Researcher: The target is a helix-turn-helix DNA binding domain protein, and the binder is a nanobody, numbered sequentially along its chain.

Target sequence: MSLLADLAGLQPRTCPACDWAGARSKQERAEINTAVESAKRGEVQFTDVLRVLVKHGMPDMNPQSWRHHARNHHVPD

Starting nanobody: EVQLVESGGGLVQAGGSLRLSCAASGRDILFYDVGWFRQAPGKERTFVARIEALFGSTYYADSVKGRFTISRDNAKNTVYLQMNSLKPEDTAIYYCAAVRFSNTSGEYDYWGQGTQVTVSS

The two are predicted to dock like this:
Amino acid sequence: MSLLADLAGLQPRTCPACDWAGARSKQERAEINTAVESAKRGEVQFTDVLRVLVKHGMPDMNPQSWRHHARNHHVPD
Amino acid sequence: EVQLVESGGGLVQAGGSLRLSCAASGRDILFYDVGWFRQAPGKERTFVARIEALFGSTYYADSVKGRFTISRDNAKNTVYLQMNSLKPEDTAIYYCAAVRFSNTSGEYDYWGQGTQVTVSS
């Protein structure tokens, strides 16, 4: 999420992946966060996480944008 | 590499219930597709149920739909098979198996030792 979205409790309309993630169940959001944190630690690949999230409806993005997005955002609990 | 240990098998009367557990260690089971398979004496091993990595989509063999439920407890790193309305033809050794979500081969790489389920009439 952008800083503005975090501070106001609002996500910007230009972050479709954030919107999709926020609409997931509490369990699904926790699993997304676990997958992203595991990718940051090198335990799973960012590209594999991206593939699964896109399969389940997350808007696609190129792998470089995905790494940047994932490292700078946390899916709300 | 992930290690899998099944438990919860036993002898049960027809119409009864059992819950099998597949405890995983070494890796987080969240990142694995996990399946249950069964093998009756003298027969080929057959698919029973699967739960997918992450979001946990479930799939069942036609012979068990409506009677068996696969589920996952991420905190306990364990996959369950709840078996209800058991029939004598459910008698088999039940195996859990896992494959990492990055592996798209369609085959399971890691297998437990199996647990015996016997359903008497």

Where does the nanobody sit?

Modeller: On a mostly helical surface, where the target's Trp20, Ile32, Ala35, Val44, Val49, Val52 and Leu53 offer nonpolar patches among charged residues such as Glu31, Asp48 and Lys55. Every structure and outcome here comes from computation, with nothing measured in a lab.

Researcher: What does S102V do in CDR3?

Modeller: Predicted binding is weaker. The binder's Ser102 only grazes the target's Asp48 and Arg51, and with valine the complex cannot be placed reliably. A branched, nonpolar group may suit those charged neighbors poorly.

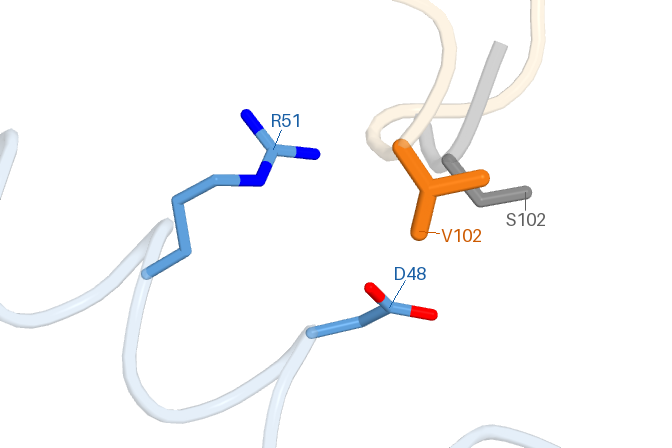
S102V beside the target's Asp48 and Arg51, with the old side chain gray, the new one orange and target residues blue. Throughout, dashed lines are the polar contacts of just the one model drawn; only those that persist from model to model count as bonds in the text.

Researcher: And D28P in CDR1?

Modeller: Predicted affinity falls sharply. The binder's Asp28 just brushes the target's Thr34, and the mutant has no dependable pose. So light a contact hardly explains the loss, though proline also restricts the backbone.

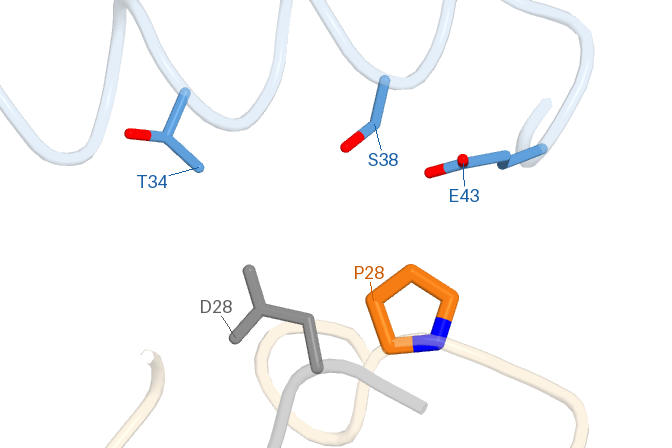
D28P with the target's Thr34, Ser38 and Glu43.

Researcher: What about L30I, in the same loop?

Modeller: The calculation disfavors it. The binder's Leu30 rests against the target's Glu31 and Thr34, while isoleucine leaves the placement uncertain. The two are the same size, so branching closer to the backbone may be the difficulty.

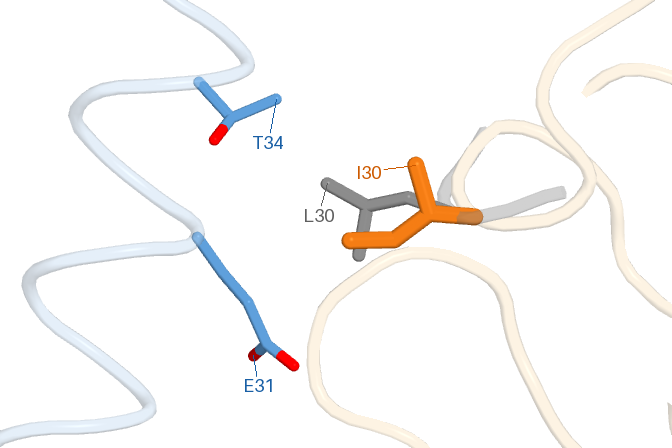
L30I with the target's Glu31 and Thr34.

Researcher: How does L54N fare in CDR2?

Modeller: It is expected to be a much weaker binder. The binder's Leu54 lies against the target's Val52, and no clear pose emerges with asparagine. A polar amide is probably a poor partner for that hydrocarbon surface.

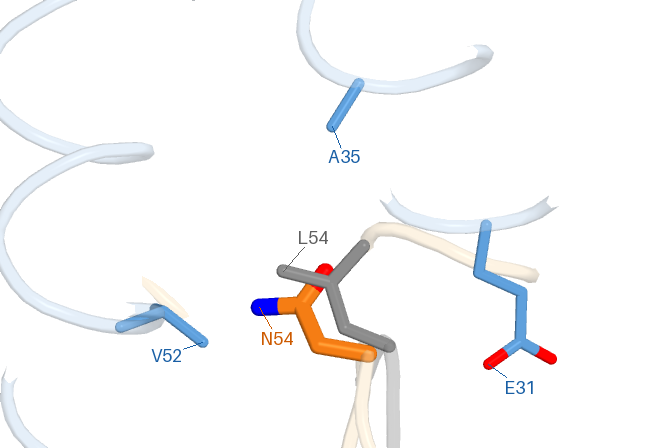
L54N laid onto the parent's pose, with the target's Glu31, Ala35 and Val52.

Researcher: Take F31M+L54I, spanning CDR1 and CDR2.

Modeller: Predicted binding is reduced. The binder's Phe31 covers the target's Thr34, Ala35, Ser38 and Val44, and Leu54 meets Val52. Both replacements stay nonpolar, yet the mutant finds no reliable position. Shape may matter, but the two effects cannot be separated.

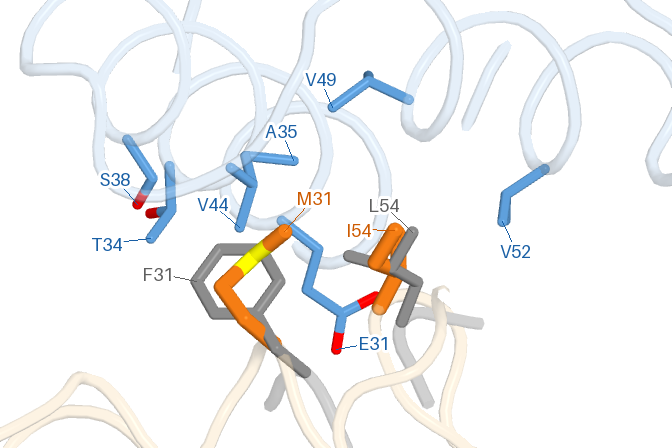
F31M+L54I with target residues including Thr34, Ala35, Val44 and Val52.

Researcher: What happens with R27Q+A53S, also in those two loops?

Modeller: Predicted binding is improved, and this becomes the parent sequence. Neither position holds a steady target contact before or after. Elsewhere, the binder's Phe55 gains a backbone hydrogen bond to the target's Glu31, and its Ser102 settles against Asp48. The effect looks indirect, perhaps through loop shape, and neither swap can be credited alone.

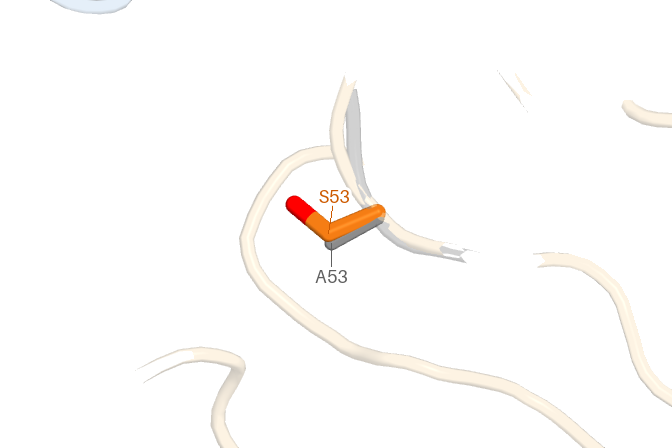
A53S, with no target residue near enough to be drawn.

Researcher: How about F55T+S102K, in CDR2 and CDR3?

Modeller: The calculation strongly disfavors the pair. The binder's Phe55 nestles among the target's Trp20, Glu28, Ile32, Leu53 and His56, and Ser102 touches Asp48. The mutant has no trustworthy pose. Threonine probably cannot fill the ring's space, though the lysine may contribute.

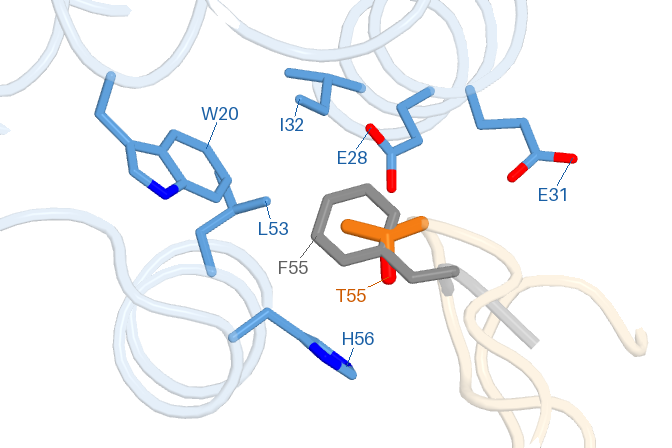
F55T with target residues including Trp20, Ile32, Leu53 and His56.

Researcher: And L30I+L54F?

Modeller: Predicted affinity drops a long way. The binder's residue 30 keeps the target's Glu31 but loses Thr34, while Phe54 adds Glu31 to the leucine's contacts with Ala35 and Val52. The binder's Phe31 also leaves Thr34, and its Phe101 loses a backbone hydrogen bond to Arg51. Together, the swaps seem to unsettle the surrounding fit.

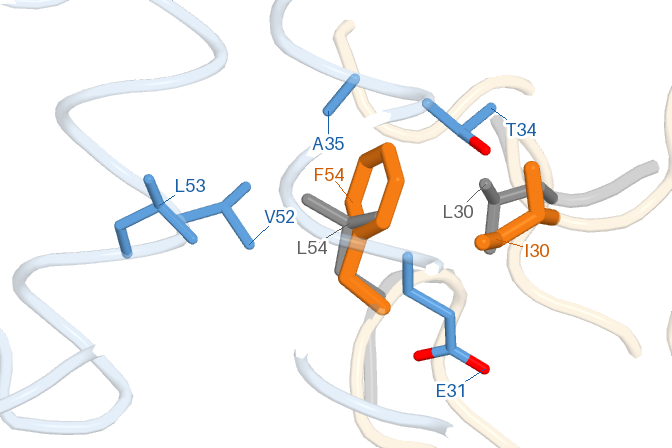
L30I+L54F with the target's Glu31, Thr34, Ala35, Val52 and Leu53.

Researcher: What does L30E+F55Y give?

Modeller: Much weaker predicted binding, with no settled pose. Glutamate puts a negative charge where the binder's Leu30 meets the target's acidic Glu31, and tyrosine adds a hydroxyl to the ring lying against Trp20 and Ile32. Either could be costly.

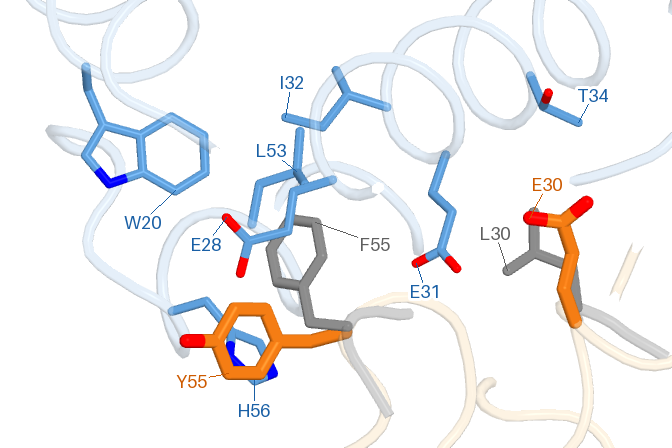
L30E+F55Y laid onto the parent's pose, with target residues including Trp20, Glu31, Ile32 and Thr34.

Researcher: Suppose the pair is F55Y+S102G.

Modeller: Predicted binding is greatly reduced, and the docking is uncertain. The hydroxyl may crowd the target's pocket around Trp20, but glycine also removes the binder side chain touching Asp48 and may loosen CDR3.

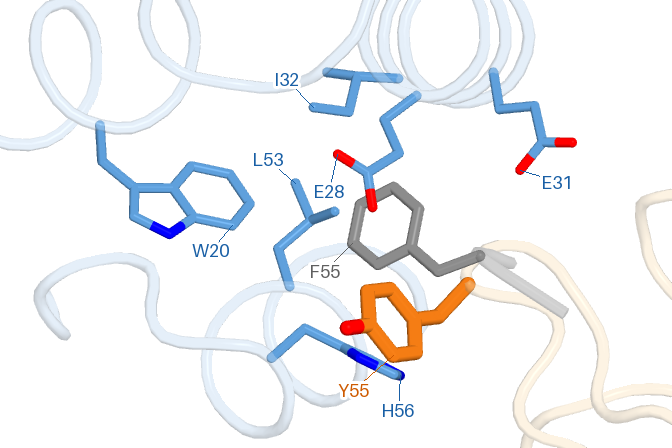
F55Y laid onto the parent's pose, with target residues including Trp20, Ile32 and His56.

Researcher: What about L30I alone on this parent sequence?

Modeller: Predicted affinity falls. The binder's Ile30 holds the target's Thr34 but lets go of Glu31. Isoleucine is disfavored on both backgrounds, suggesting that leucine's shape fits this helix better.

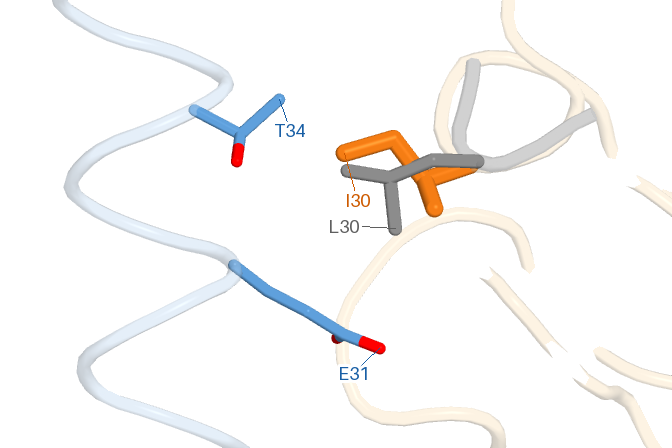
L30I beside the target's Glu31 and Thr34.

Researcher: And F31M alone?

Modeller: That mutant is expected to bind far more weakly. Methionine keeps the target's Ala35 and Val44 but gives up Thr34 and Ser38, and a new contact between the binder's Leu54 and the target's Glu31 does not compensate. A flexible chain probably covers this patch less well than a broad ring.

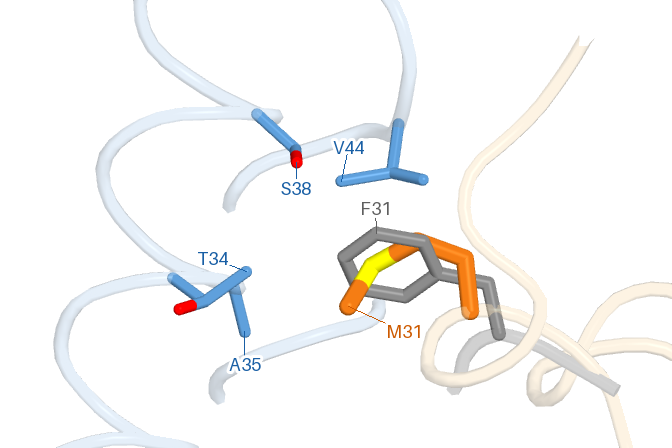
F31M with the target's Thr34, Ala35, Ser38 and Val44.

Researcher: How does D28P fare on this parent sequence?

Modeller: It is favored by the calculation and is carried forward. Where aspartate skimmed the target's Thr34, proline sits against Glu43 and Val44, and the pose shifts. The binder's Leu30 trades Glu31 for Ala35, while its Phe31 leaves Thr34 and Ser38 for Asp48 and Val49. The same swap was strongly disfavored before R27Q+A53S, so proline's rigid, nonpolar ring appears to help only in the right surroundings.

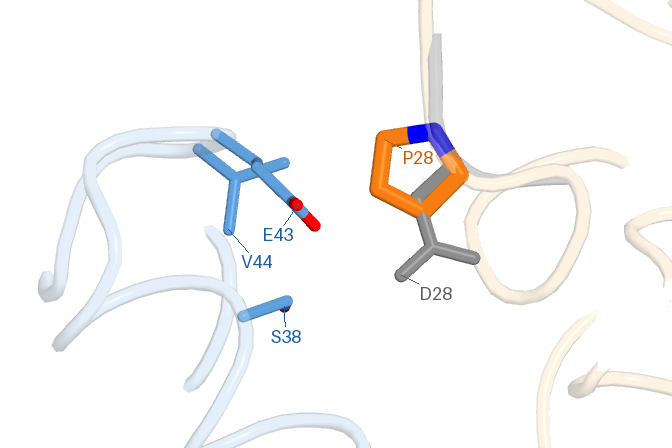
D28P with the target's Ser38, Glu43 and Val44, the old binder laid onto the new pose.

Researcher: What does F101I do in CDR3?

Modeller: Predicted binding is far weaker. The binder's Phe101 lies across the target's Asp48, Arg51, Val52 and Lys55. Isoleucine packs against only Asp48 and Val52, and the backbone hydrogen bond moves from Lys55 to Arg51. The binder's Pro28 loses Glu43 and Val44 as some earlier contacts return, including its Glu52 salt bridge to Lys55. The swap may undo the shifted fit.

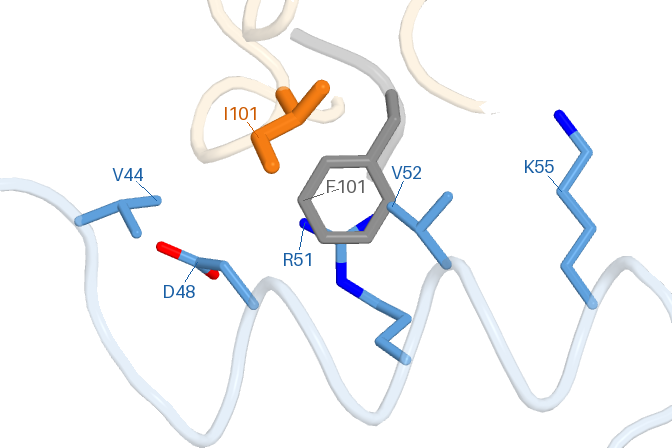
F101I with the target's Val44, Asp48, Arg51, Val52 and Lys55.

Researcher: And L30H+F55K?

Modeller: Predicted affinity falls steeply, and no convincing pose remains. The binder's Leu30, against the target's Thr34 and Ala35, turns polar, and its Phe55, against Trp20 and Ile32, turns charged. Either swap could spoil nonpolar packing.

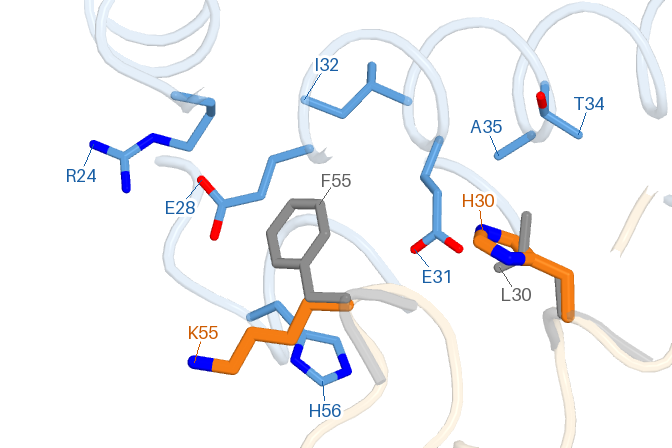
L30H+F55K laid onto the parent's pose, with target residues including Ile32, Thr34, Ala35 and His56.

Researcher: What about F55Y+G56N, side by side in CDR2?

Modeller: The pair is heavily disfavored by the calculation, with no reliable placement. The binder's Gly56 barely reaches the target's Glu31, but asparagine could strain the loop. Every mutant carrying Tyr55 fares badly, which casts suspicion on that hydroxyl near the target's Trp20, although it always comes with another swap.

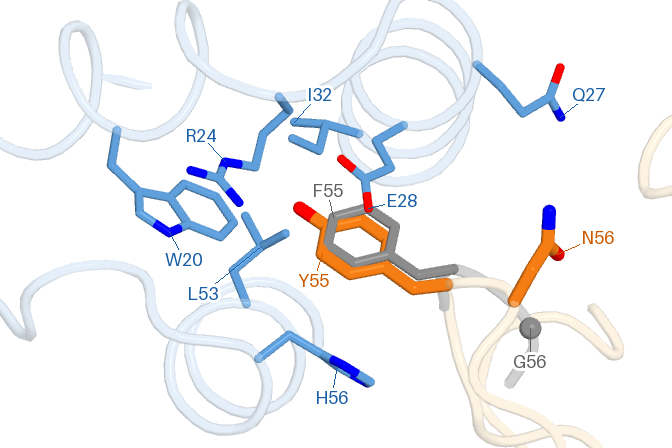
F55Y+G56N with target residues including Trp20, Glu28, Ile32 and His56.

Researcher: How does F101E fare?

Modeller: Predicted binding is essentially unchanged, so the parent sequence stays. Glutamate gives up the ring's packing and only grazes the target's Arg51. The binder's Ser53 gains a hydrogen bond to Lys55 and its Phe31 regains Ser38, while its Leu54 loses Val52 and its Phe55 loses the bond to Glu31. Nearby positive charges may suit glutamate, but the contacts do not clearly explain why it is tolerated when isoleucine is not.

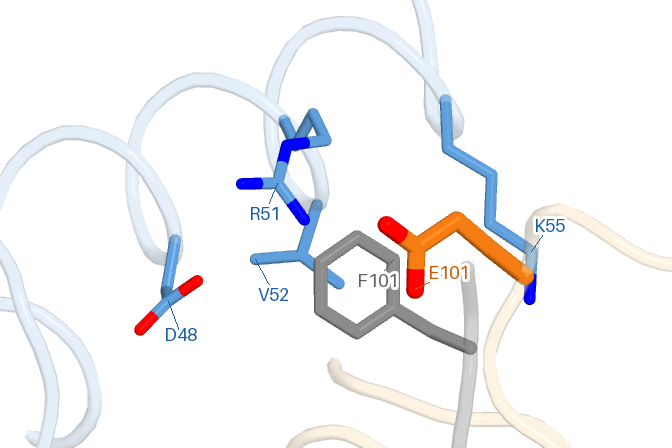
F101E with the target's Asp48, Arg51, Val52 and Lys55.

Researcher: Which design comes out best overall?

Modeller: The one carrying R27Q+D28P+A53S. Its predicted binding is much stronger than the starting nanobody's, with moderate confidence in the modelled interface.

Final sequence: EVQLVESGGGLVQAGGSLRLSCAASGQPILFYDVGWFRQAPGKERTFVARIESLFGSTYYADSVKGRFTISRDNAKNTVYLQMNSLKPEDTAIYYCAAVRFSNTSGEYDYWGQGTQVTVSS

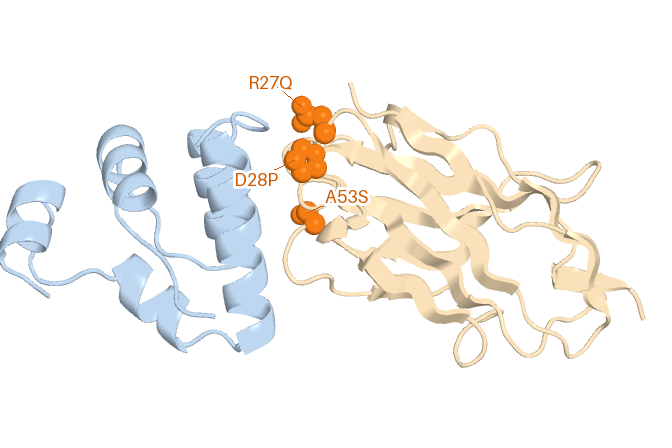
The final complex, with the target pale blue, the binder pale orange and side chains that differ from the start as orange spheres.

Researcher: So what does this target want from a binder?

Modeller: The predictions favor a nonpolar core of well-matched shapes. The binder's Leu30 lies on the target's Thr34 and Ala35, its Phe31 spans Ala35, Val44, Val49 and Val52, and its Leu54 meets Val52 and Leu53. Its Phe55 sits against Trp20, Ile32 and His56, though that position is never swapped alone. Proline at 28 is favored once Gln27 and Ser53 are present.

Polar contacts surround this core in the model. The binder's framework Arg72 and Asn74 hold the target's Glu31, its Arg100 pairs with Asp48, and its Ser53 now hydrogen bonds to His56. Position 101 accepts phenylalanine or glutamate.

The predictions argue against isoleucine at 30 or 101, methionine at 31, asparagine at 54, valine at 102 and, less certainly, replacing Phe55. Even a conservative swap can be costly here, and a swap disfavored on one parent sequence can be favored on another.